Designing a nanobody against a VapC45 PIN-like domain

How does a binder grip a surface made largely of loops, where hydrophobic side chains lie among amides, charges and exposed backbone? It must cover the greasy patches while giving the polar groups partners to replace the water they lose. This site on a VapC45 PIN-like domain-containing protein from Alphaproteobacteria poses that problem. All structures and binding effects described here are predicted, and none has been measured.

Target sequence: MAKVKAIGQRGSWFADVDGERLPCVHQHWVAGNRYHDPQAIPGEKKWDELIGAIRRGRVILTKDKVSADQRSFKRRGYVAVFAVDDVKVYGNDLTFRLANRISELV

Starting nanobody: QVQLVESGGGLVQPGGSLRLSCVASGFTSSFYSVNWFRQAPGKEREFVAGVRSGNGRTYYADSVKGRFTVSRDDAKNTVYLQMNSLKPEDTGVYYCKRVDYLTRTVLWGQGTQVTVSS

Backbone model:
Amino acid sequence: MAKVKAIGQRGSWFADVDGERLPCVHQHWVAGNRYHDPQAIPGEKKWDELIGAIRRGRVILTKDKVSADQRSFKRRGYVAVFAVDDVKVYGNDLTFRLANRISELV
Amino acid sequence: QVQLVESGGGLVQPGGSLRLSCVASGFTSSFYSVNWFRQAPGKEREFVAGVRSGNGRTYYADSVKGRFTVSRDDAKNTVYLQMNSLKPEDTGVYYCKRVDYLTRTVLWGQGTQVTVSS
């Protein structure tokens, strides 16, 4: 399958795919078809923007690698756009289902 | 084994201060976050404040901004929560939660009681 290009700054919480700005979530937090980030901060401006965008139902799955100094994640690529649903936020936990793979990315 | 132990809770009058400690032992990684939560009787556990080890960035719930400060002492493997201008609504059991970014391990301490009462 031909891959679609994602355009974004390294480490940005959003990227553009076919002219649509979509939220980025790390593959690191995926197990099976479920995303679970246990250190989200609801109520913080950037987190609220991200969560609101995720609730619109589509996300970019990113590939990230721990830096050599073990102090950050380094963006290594964009994997796919997914349709998502069942978005839940409680405490520091952000979870949702990766329902359908929409496109492969480059 | 990685362990988290909170301490520093107690009884304090409104307007008073306390400093909580979250001591970690048996670390397997230096890439983590620590978040403080609190739980009042009959209520859900709620986020209070947190820090990420890598960039040192801190986060606060709106209800505690300007009153609480989170900090780290890496030499002691300790994260602190300085609580100033305490109010009765700050009463609860305070927990620290550590997320290890390499292993995705989530650990909780057993909690320390904070009571703000006149």

Numbering runs sequentially along each chain, without an antibody scheme. Each step mutates the nanobody and is compared with the baseline, the best design so far. The binding loops are called CDR1, CDR2 and CDR3.

Step 1 is p.Phe31Ala + p.Asn35Leu + p.Leu102Tyr. In CDR1, Phe31 lies against target Val66 and Gln70 through Phe73, and Asn35 hydrogen-bonds to target Asn92. Leu102 in CDR3 touches target Val66 and Gln70. The combination is predicted to be deleterious, and no reliable pose emerges. Removing the phenyl ring may leave a gap, but the three effects cannot be separated.

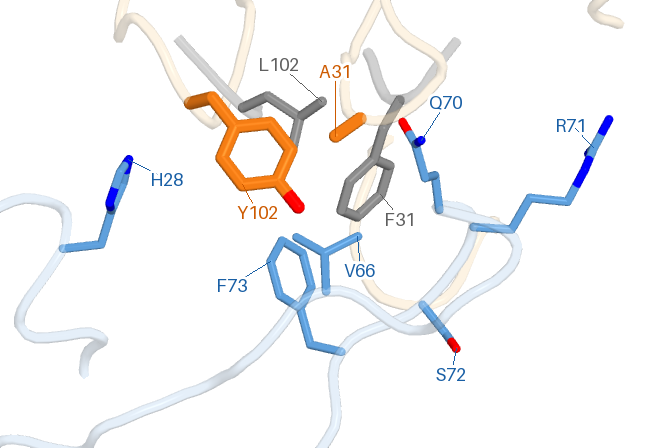
Mutations p.Phe31Ala + p.Leu102Tyr beside target Val66, Gln70 and Phe73, with old side chains gray, new ones orange and target residues blue. In every panel, a dashed line is a polar contact in that particular model; the discussion ignores those that don't recur across predictions.

Step 2 tries p.Phe31Arg + p.Arg57Lys + p.Arg104Thr. Phe31 covers the patch just described, and Arg57 in CDR2 forms a salt bridge with target Glu44. Arg104 in CDR3 rests on target His28 and Trp29 and hydrogen-bonds to the backbone of target His28 and Val30. The prediction is strongly deleterious, with the nanobody's placement uncertain. Threonine probably cannot match arginine's reach, and a charge may suit position 31 poorly.

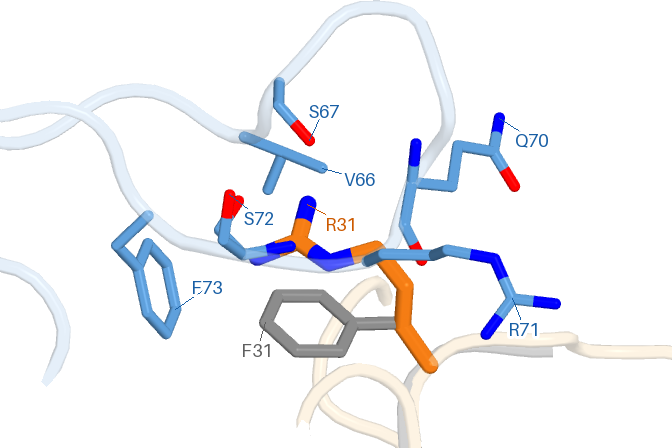
Mutation p.Phe31Arg, overlaid on the baseline pose, near target Gln70, Arg71 and Phe73.

Step 3 makes p.Phe31Tyr + p.Lys97Glu + p.Arg104Lys. Phe31 and Arg104 start with the same contacts, while Lys97 in CDR3 pairs with target Asp93 and bonds to the backbone of target Pro38. This set is predicted to be strongly deleterious and yields no trustworthy structure. Charge reversal is a plausible cause, since glutamate would face another acid.

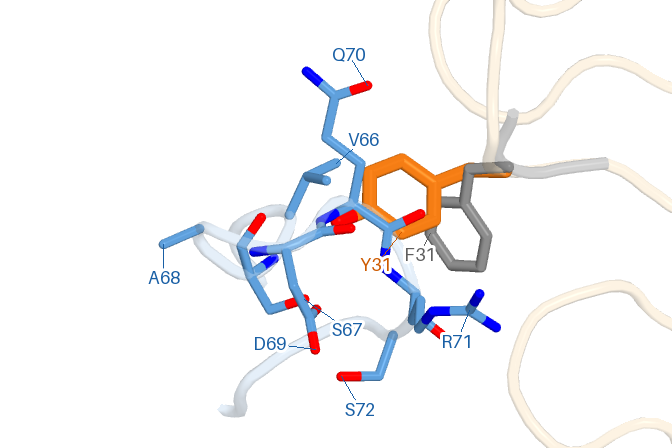
Mutation p.Phe31Tyr, overlaid on the baseline pose, near target Val66, Gln70 and Arg71.

Step 4 introduces p.Ser30Gly + p.Asn35Thr + p.Gly54Ser. Ser30 in CDR1 grazes target Gln70, Asn35 bonds to target Asn92, and Gly54 in CDR2 brushes target Arg71. Together they are predicted to be beneficial, and all three enter the baseline. The Gly30 backbone now hydrogen-bonds to target Arg71, Thr35 keeps the Asn92 bond, and Ser54 meets target Ser72, although Arg104 loses target Trp29. Glycine's flexibility may help the loop settle, but no mutation can take sole credit.

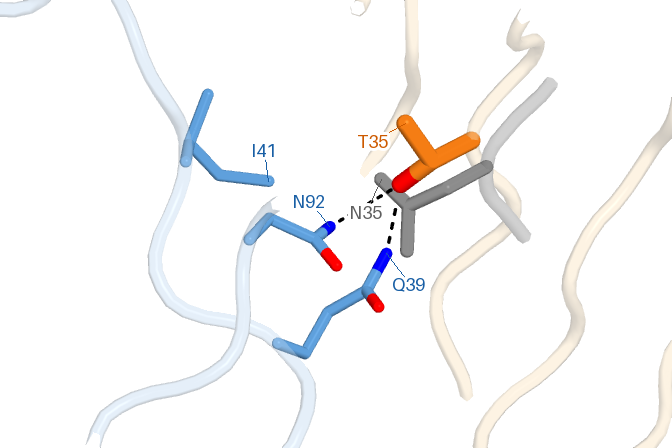
Mutation p.Asn35Thr with target Gln39, Ile41 and Asn92.

Step 5 is p.Tyr101Gln alone. This CDR3 tyrosine leans on target Trp29 and Gln39, and its backbone bonds to target His28. The mutation is predicted to be beneficial and is carried forward. Glutamine keeps the backbone bond and the Gln39 contact but releases Trp29, which the binder's Arg104 regains. A slimmer, polar side chain may fit better beside the target's amide.

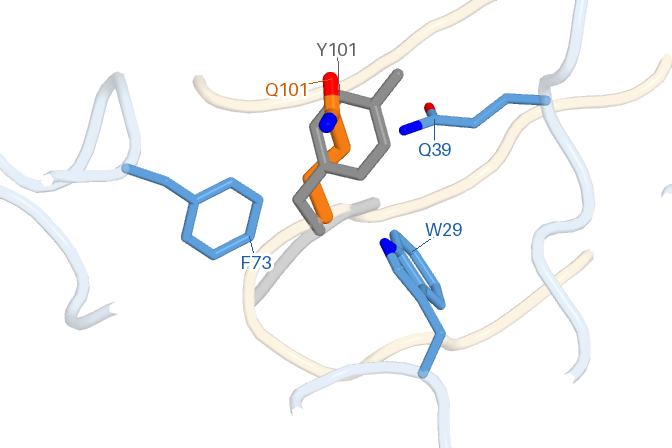
Mutation p.Tyr101Gln among target Trp29, Gln39 and Phe73.

Step 6 combines p.Phe31Tyr + p.Arg52Asn + p.Val99Ile. Phe31 covers target Gln70 through Phe73, Arg52 in CDR2 bonds to the backbone of target Gln39, and Val99 in CDR3 sits against target Pro38 and Gln39. A strongly deleterious effect is predicted, without a dependable pose. Asparagine may fall short of the backbone, while the other two replacements add bulk at existing contacts.

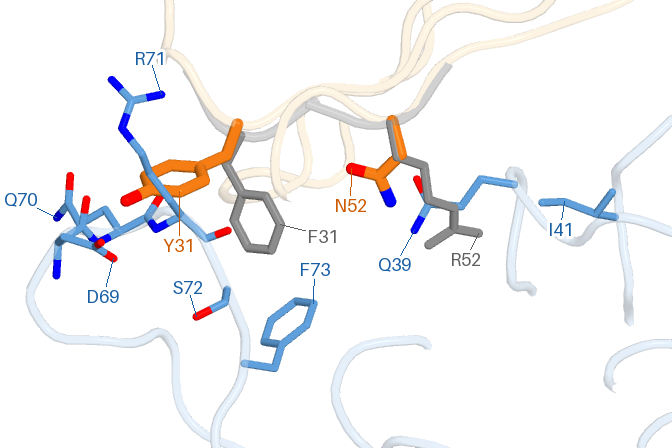
Mutations p.Phe31Tyr + p.Arg52Asn, overlaid on the baseline pose, near target Gln39, Ile41 and Phe73.

Step 7 tests p.Phe31Asn + p.Arg52Met + p.Leu102Asn. Phe31 and Leu102 share the surface around target Gln70, and Arg52 holds the backbone of target Gln39. The trio is predicted to be strongly deleterious, and its contacts cannot be assigned. Small amides probably replace hydrophobic packing poorly, and methionine's side chain cannot donate a hydrogen bond.

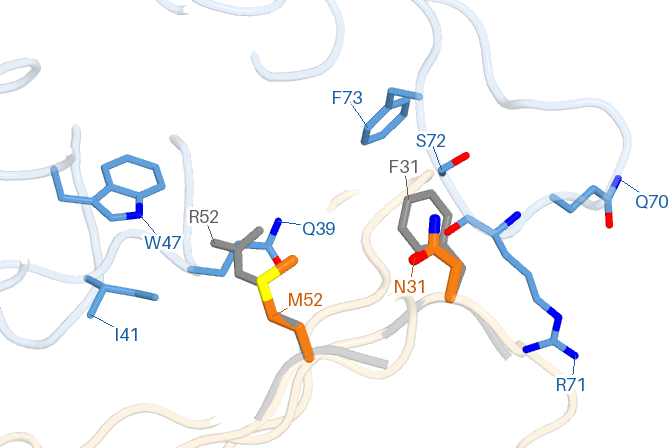
Mutations p.Phe31Asn + p.Arg52Met, overlaid on the baseline pose, near target Gln39, Gln70 and Phe73.

Step 8 alters CDR3 with p.Lys97Ala + p.Gln101Thr + p.Arg104Ser. Lys97 links target Pro38, Asn92 and Asp93, while Gln101 and Arg104 both bond to target His28. The computed effect is strongly deleterious, with no clear binding geometry. All three side chains get shorter, so several polar partners likely fall out of reach together.

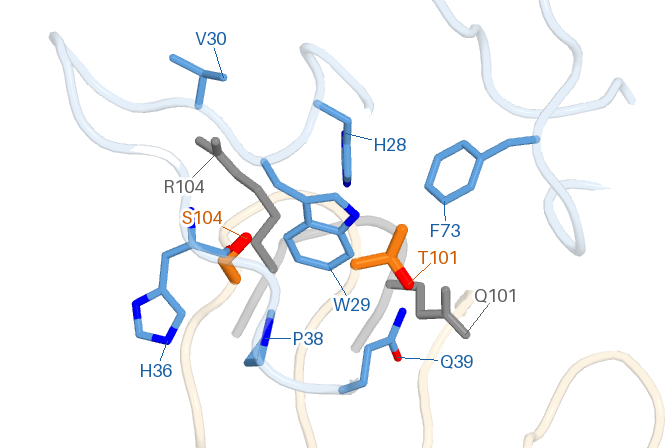
Mutations p.Gln101Thr + p.Arg104Ser, overlaid on the baseline pose, near target His28, Trp29 and Gln39.

Step 9, p.Val99Trp, replaces the valine resting on target Pro38 and Gln39. It is predicted to be strongly deleterious. The nanobody adopts a different pose, with tryptophan against target Gln39, Ile41 and Asn92. The indole seems too large for the space valine fills, so accommodating it may displace the whole binder.

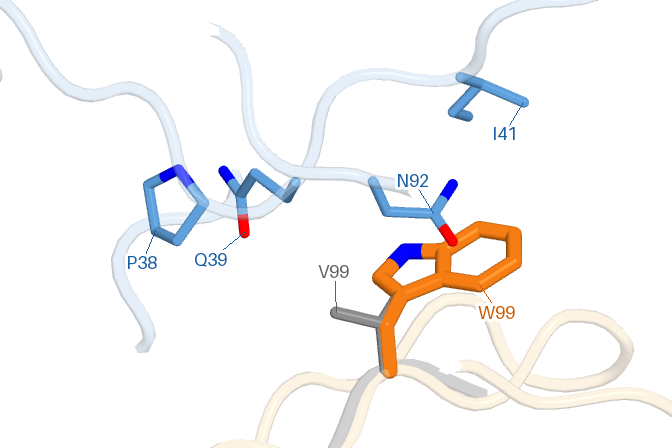
Mutation p.Val99Trp, with the old binder overlaid on the new pose, near target Pro38, Gln39, Ile41 and Asn92.

Step 10 applies p.Arg52Ser + p.Tyr59Leu + p.Val106Thr. Arg52 bonds to target Gln39, Tyr59 in CDR2 touches target Ile41, and Val106 in CDR3 touches target Pro38. The prediction is strongly deleterious and leaves the pose unresolved. Losing arginine's reach or putting a hydroxyl against proline's nonpolar ring could each contribute.

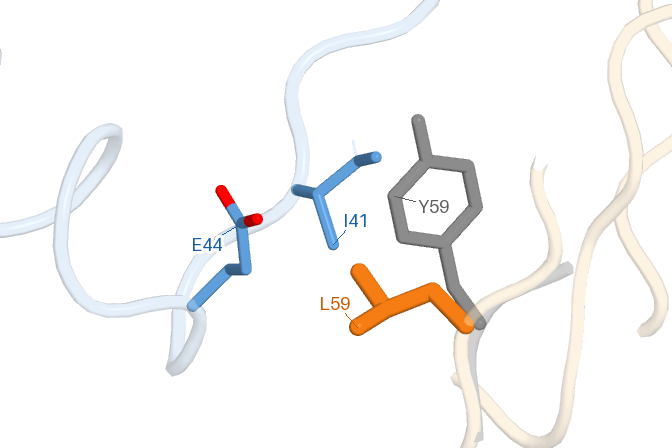
Mutation p.Tyr59Leu, overlaid on the baseline pose, near target Ile41 and Glu44.

Step 11 is p.Ser33His, at a CDR1 serine that hydrogen-bonds to target Gln39. This mutation is predicted to be strongly deleterious. Histidine keeps that bond and also reaches target Ile41, while Gln101 gains a bond to target Gln39 and Arg52 loses its own. These contacts do not explain so large a penalty, though crowding is one possibility.

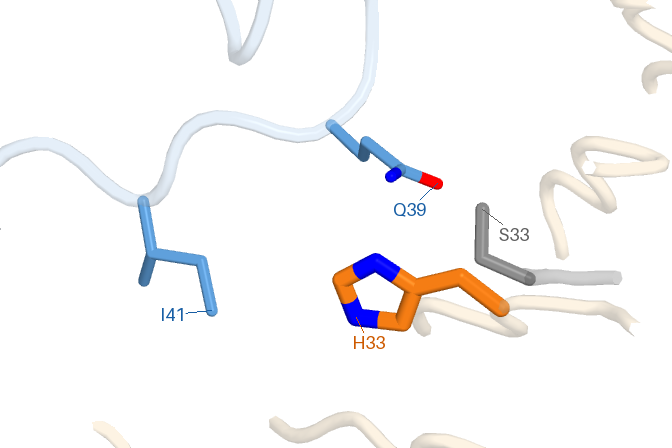
Mutation p.Ser33His beside target Gln39 and Ile41.

Step 12 brings p.Gly30Asp + p.Gln101Tyr + p.Leu102Asp. Gly30 bonds to target Arg71, Gln101 contacts target His28 and Gln39, and Leu102 covers target Val66 and Gln70. The set is predicted to be strongly deleterious, and no convincing complex results. It undoes step 5 and may also place a carboxylate against valine, where shedding water would be costly.

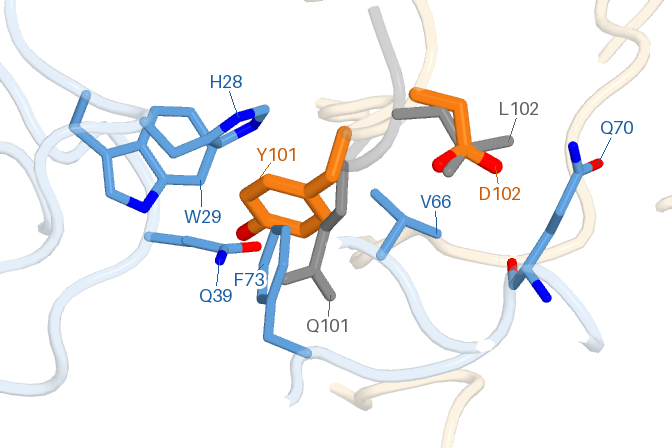
Mutations p.Gln101Tyr + p.Leu102Asp, overlaid on the baseline pose, near target Trp29, Gln39 and Val66.

Step 13 makes p.Ser33Gly + p.Tyr59His + p.Gln101Phe. Ser33 and Gln101 both touch target Gln39, and Tyr59 lies on target Ile41. The modelled outcome is strongly deleterious. Gly33 has no stable partner, His59 adds a bond to target Glu44, and Phe101 spreads onto target Trp29, Val66, Ser72 and Phe73. Meanwhile Gly30 and Phe31 lose their hold on target Arg71, so disturbance of CDR1 may outweigh the new packing.

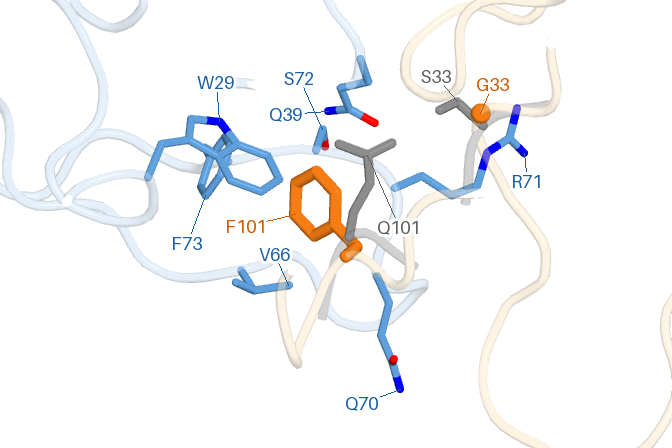
Mutations p.Ser33Gly + p.Gln101Phe with target Trp29, Gln39, Val66 and Phe73.

Step 14 tries p.Thr35Phe + p.Tyr59Trp + p.Arg104Tyr. Thr35 bonds to target Asn92, Tyr59 touches target Ile41, and Arg104 engages target His28 and Trp29. The change is predicted to be deleterious. All three rings find surfaces to lie on, and Trp59 bonds to target Glu44, but binder positions 30, 35, 52, 101 and 104 lose hydrogen bonds. Aromatic bulk apparently compensates poorly for those bonds.

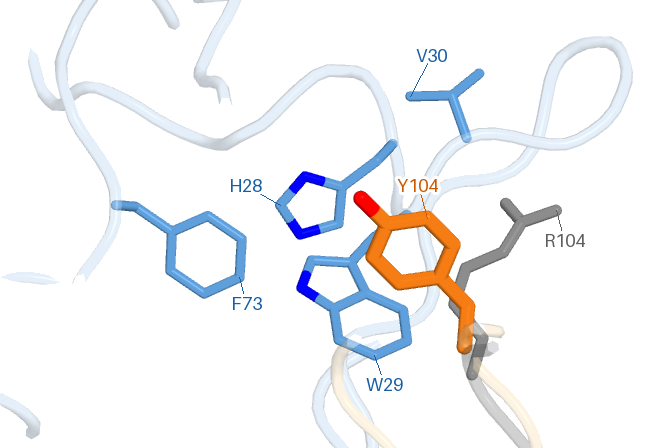
Mutation p.Arg104Tyr beside target His28, Trp29 and Val30.

Step 15 combines p.Ser54Lys + p.Val99Leu + p.Arg104Asn. In this baseline Ser54 only skims target Arg71, Val99 meets target Pro38 and Gln39, and Arg104 lies along target His28 and Trp29. A strongly deleterious effect is predicted, with no settled pose. Lysine might repel Arg71, leucine might crowd valine's niche, and asparagine may be too short.

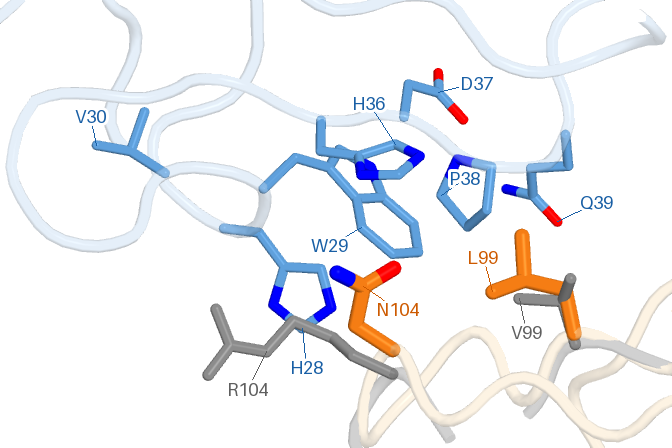
Mutations p.Val99Leu + p.Arg104Asn, overlaid on the baseline pose, near target His28, Trp29 and Pro38.

Step 16 isolates p.Phe31Tyr, at the ring covering target Gln70 through Phe73. Adding the hydroxyl is predicted to be deleterious. Tyrosine bonds to the backbone of target Phe73 but leaves Gln70, and Gly30 loses its bond to target Arg71. Satisfying the new polar group may pull the loop away from a better fit.

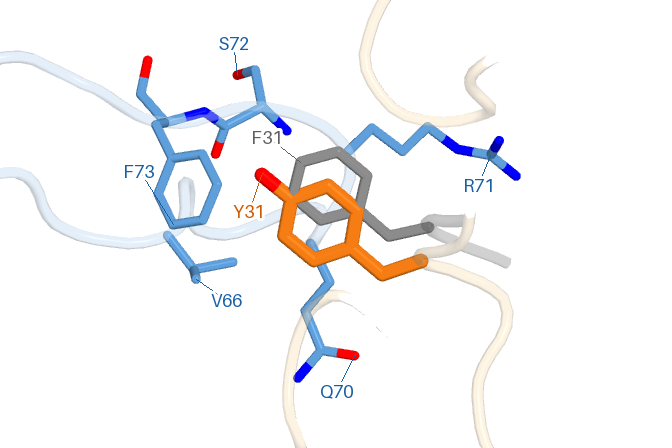
Mutation p.Phe31Tyr with target Val66 and Gln70 through Phe73.

Step 17 tests p.Thr35Ala + p.Tyr59Gly + p.Arg104Lys. Thr35 bonds to target Asn92, Tyr59 rests on target Ile41, and Arg104 contacts target His28 and Trp29. The combination is predicted to be beneficial and becomes the baseline. Ala35 and Gly59 make only glancing contact, while Lys104 preserves arginine's packing and its bond to the His28 backbone. Framework Phe47 gains target Gly91 and Asn92, and Arg52 exchanges its bond to the target Gln39 backbone for a salt bridge with target Glu44. Smaller side chains may let these neighbors engage, though the individual contributions are unknown.

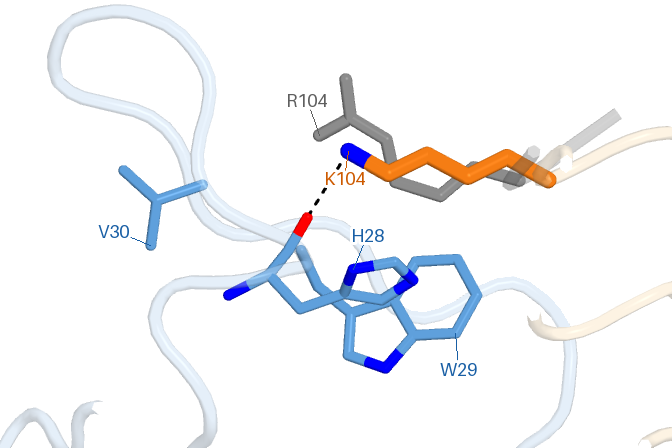
Mutation p.Arg104Lys beside target His28, Trp29 and Val30.

The best design overall carries p.Ser30Gly + p.Asn35Ala + p.Gly54Ser + p.Tyr59Gly + p.Tyr101Gln + p.Arg104Lys. Relative to the start, this set is predicted to be strongly beneficial, and the interface is modelled with confidence.

Final nanobody: QVQLVESGGGLVQPGGSLRLSCVASGFTSGFYSVAWFRQAPGKEREFVAGVRSSNGRTGYADSVKGRFTVSRDDAKNTVYLQMNSLKPEDTGVYYCKRVDQLTKTVLWGQGTQVTVSS

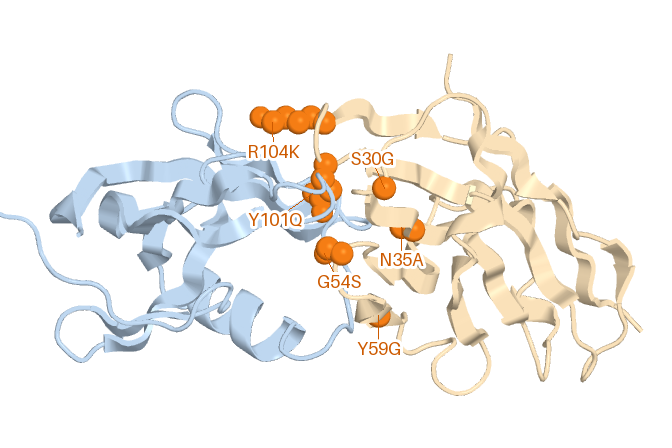
The final complex, with the target pale blue, the binder pale orange and side chains that differ from the start as orange spheres.

The predictions favor a binder that combines hydrophobic patches with long polar side chains. Phe31 and Leu102 cover the target around Val66 and Gln70 through Phe73, Val99 and Val106 sit on target Pro38, and framework Phe37 and Phe47 cover target Gly91 and Asn92. Arg52 and Lys97 supply positive charges for target Glu44 and Asp93, and lysine or arginine at 104 reaches the backbone of target His28. Around target Gln39, the preferred binder residues are a small serine at 33, a compact valine at 99 and glutamine over tyrosine at 101. Small residues at 30, 35, 54 and 59 also appear suitable, though that evidence comes only from combined mutations.

Single mutations argue most directly against bulky rings at 33 and 99 and a hydroxyl on the ring at 31. With less certainty, the predictions also disfavor acids at 97 or 102 and short replacements at 52, 97 or 104. On this surface, a new contact is expected to help only if it is worth more than the neighboring contacts it disturbs.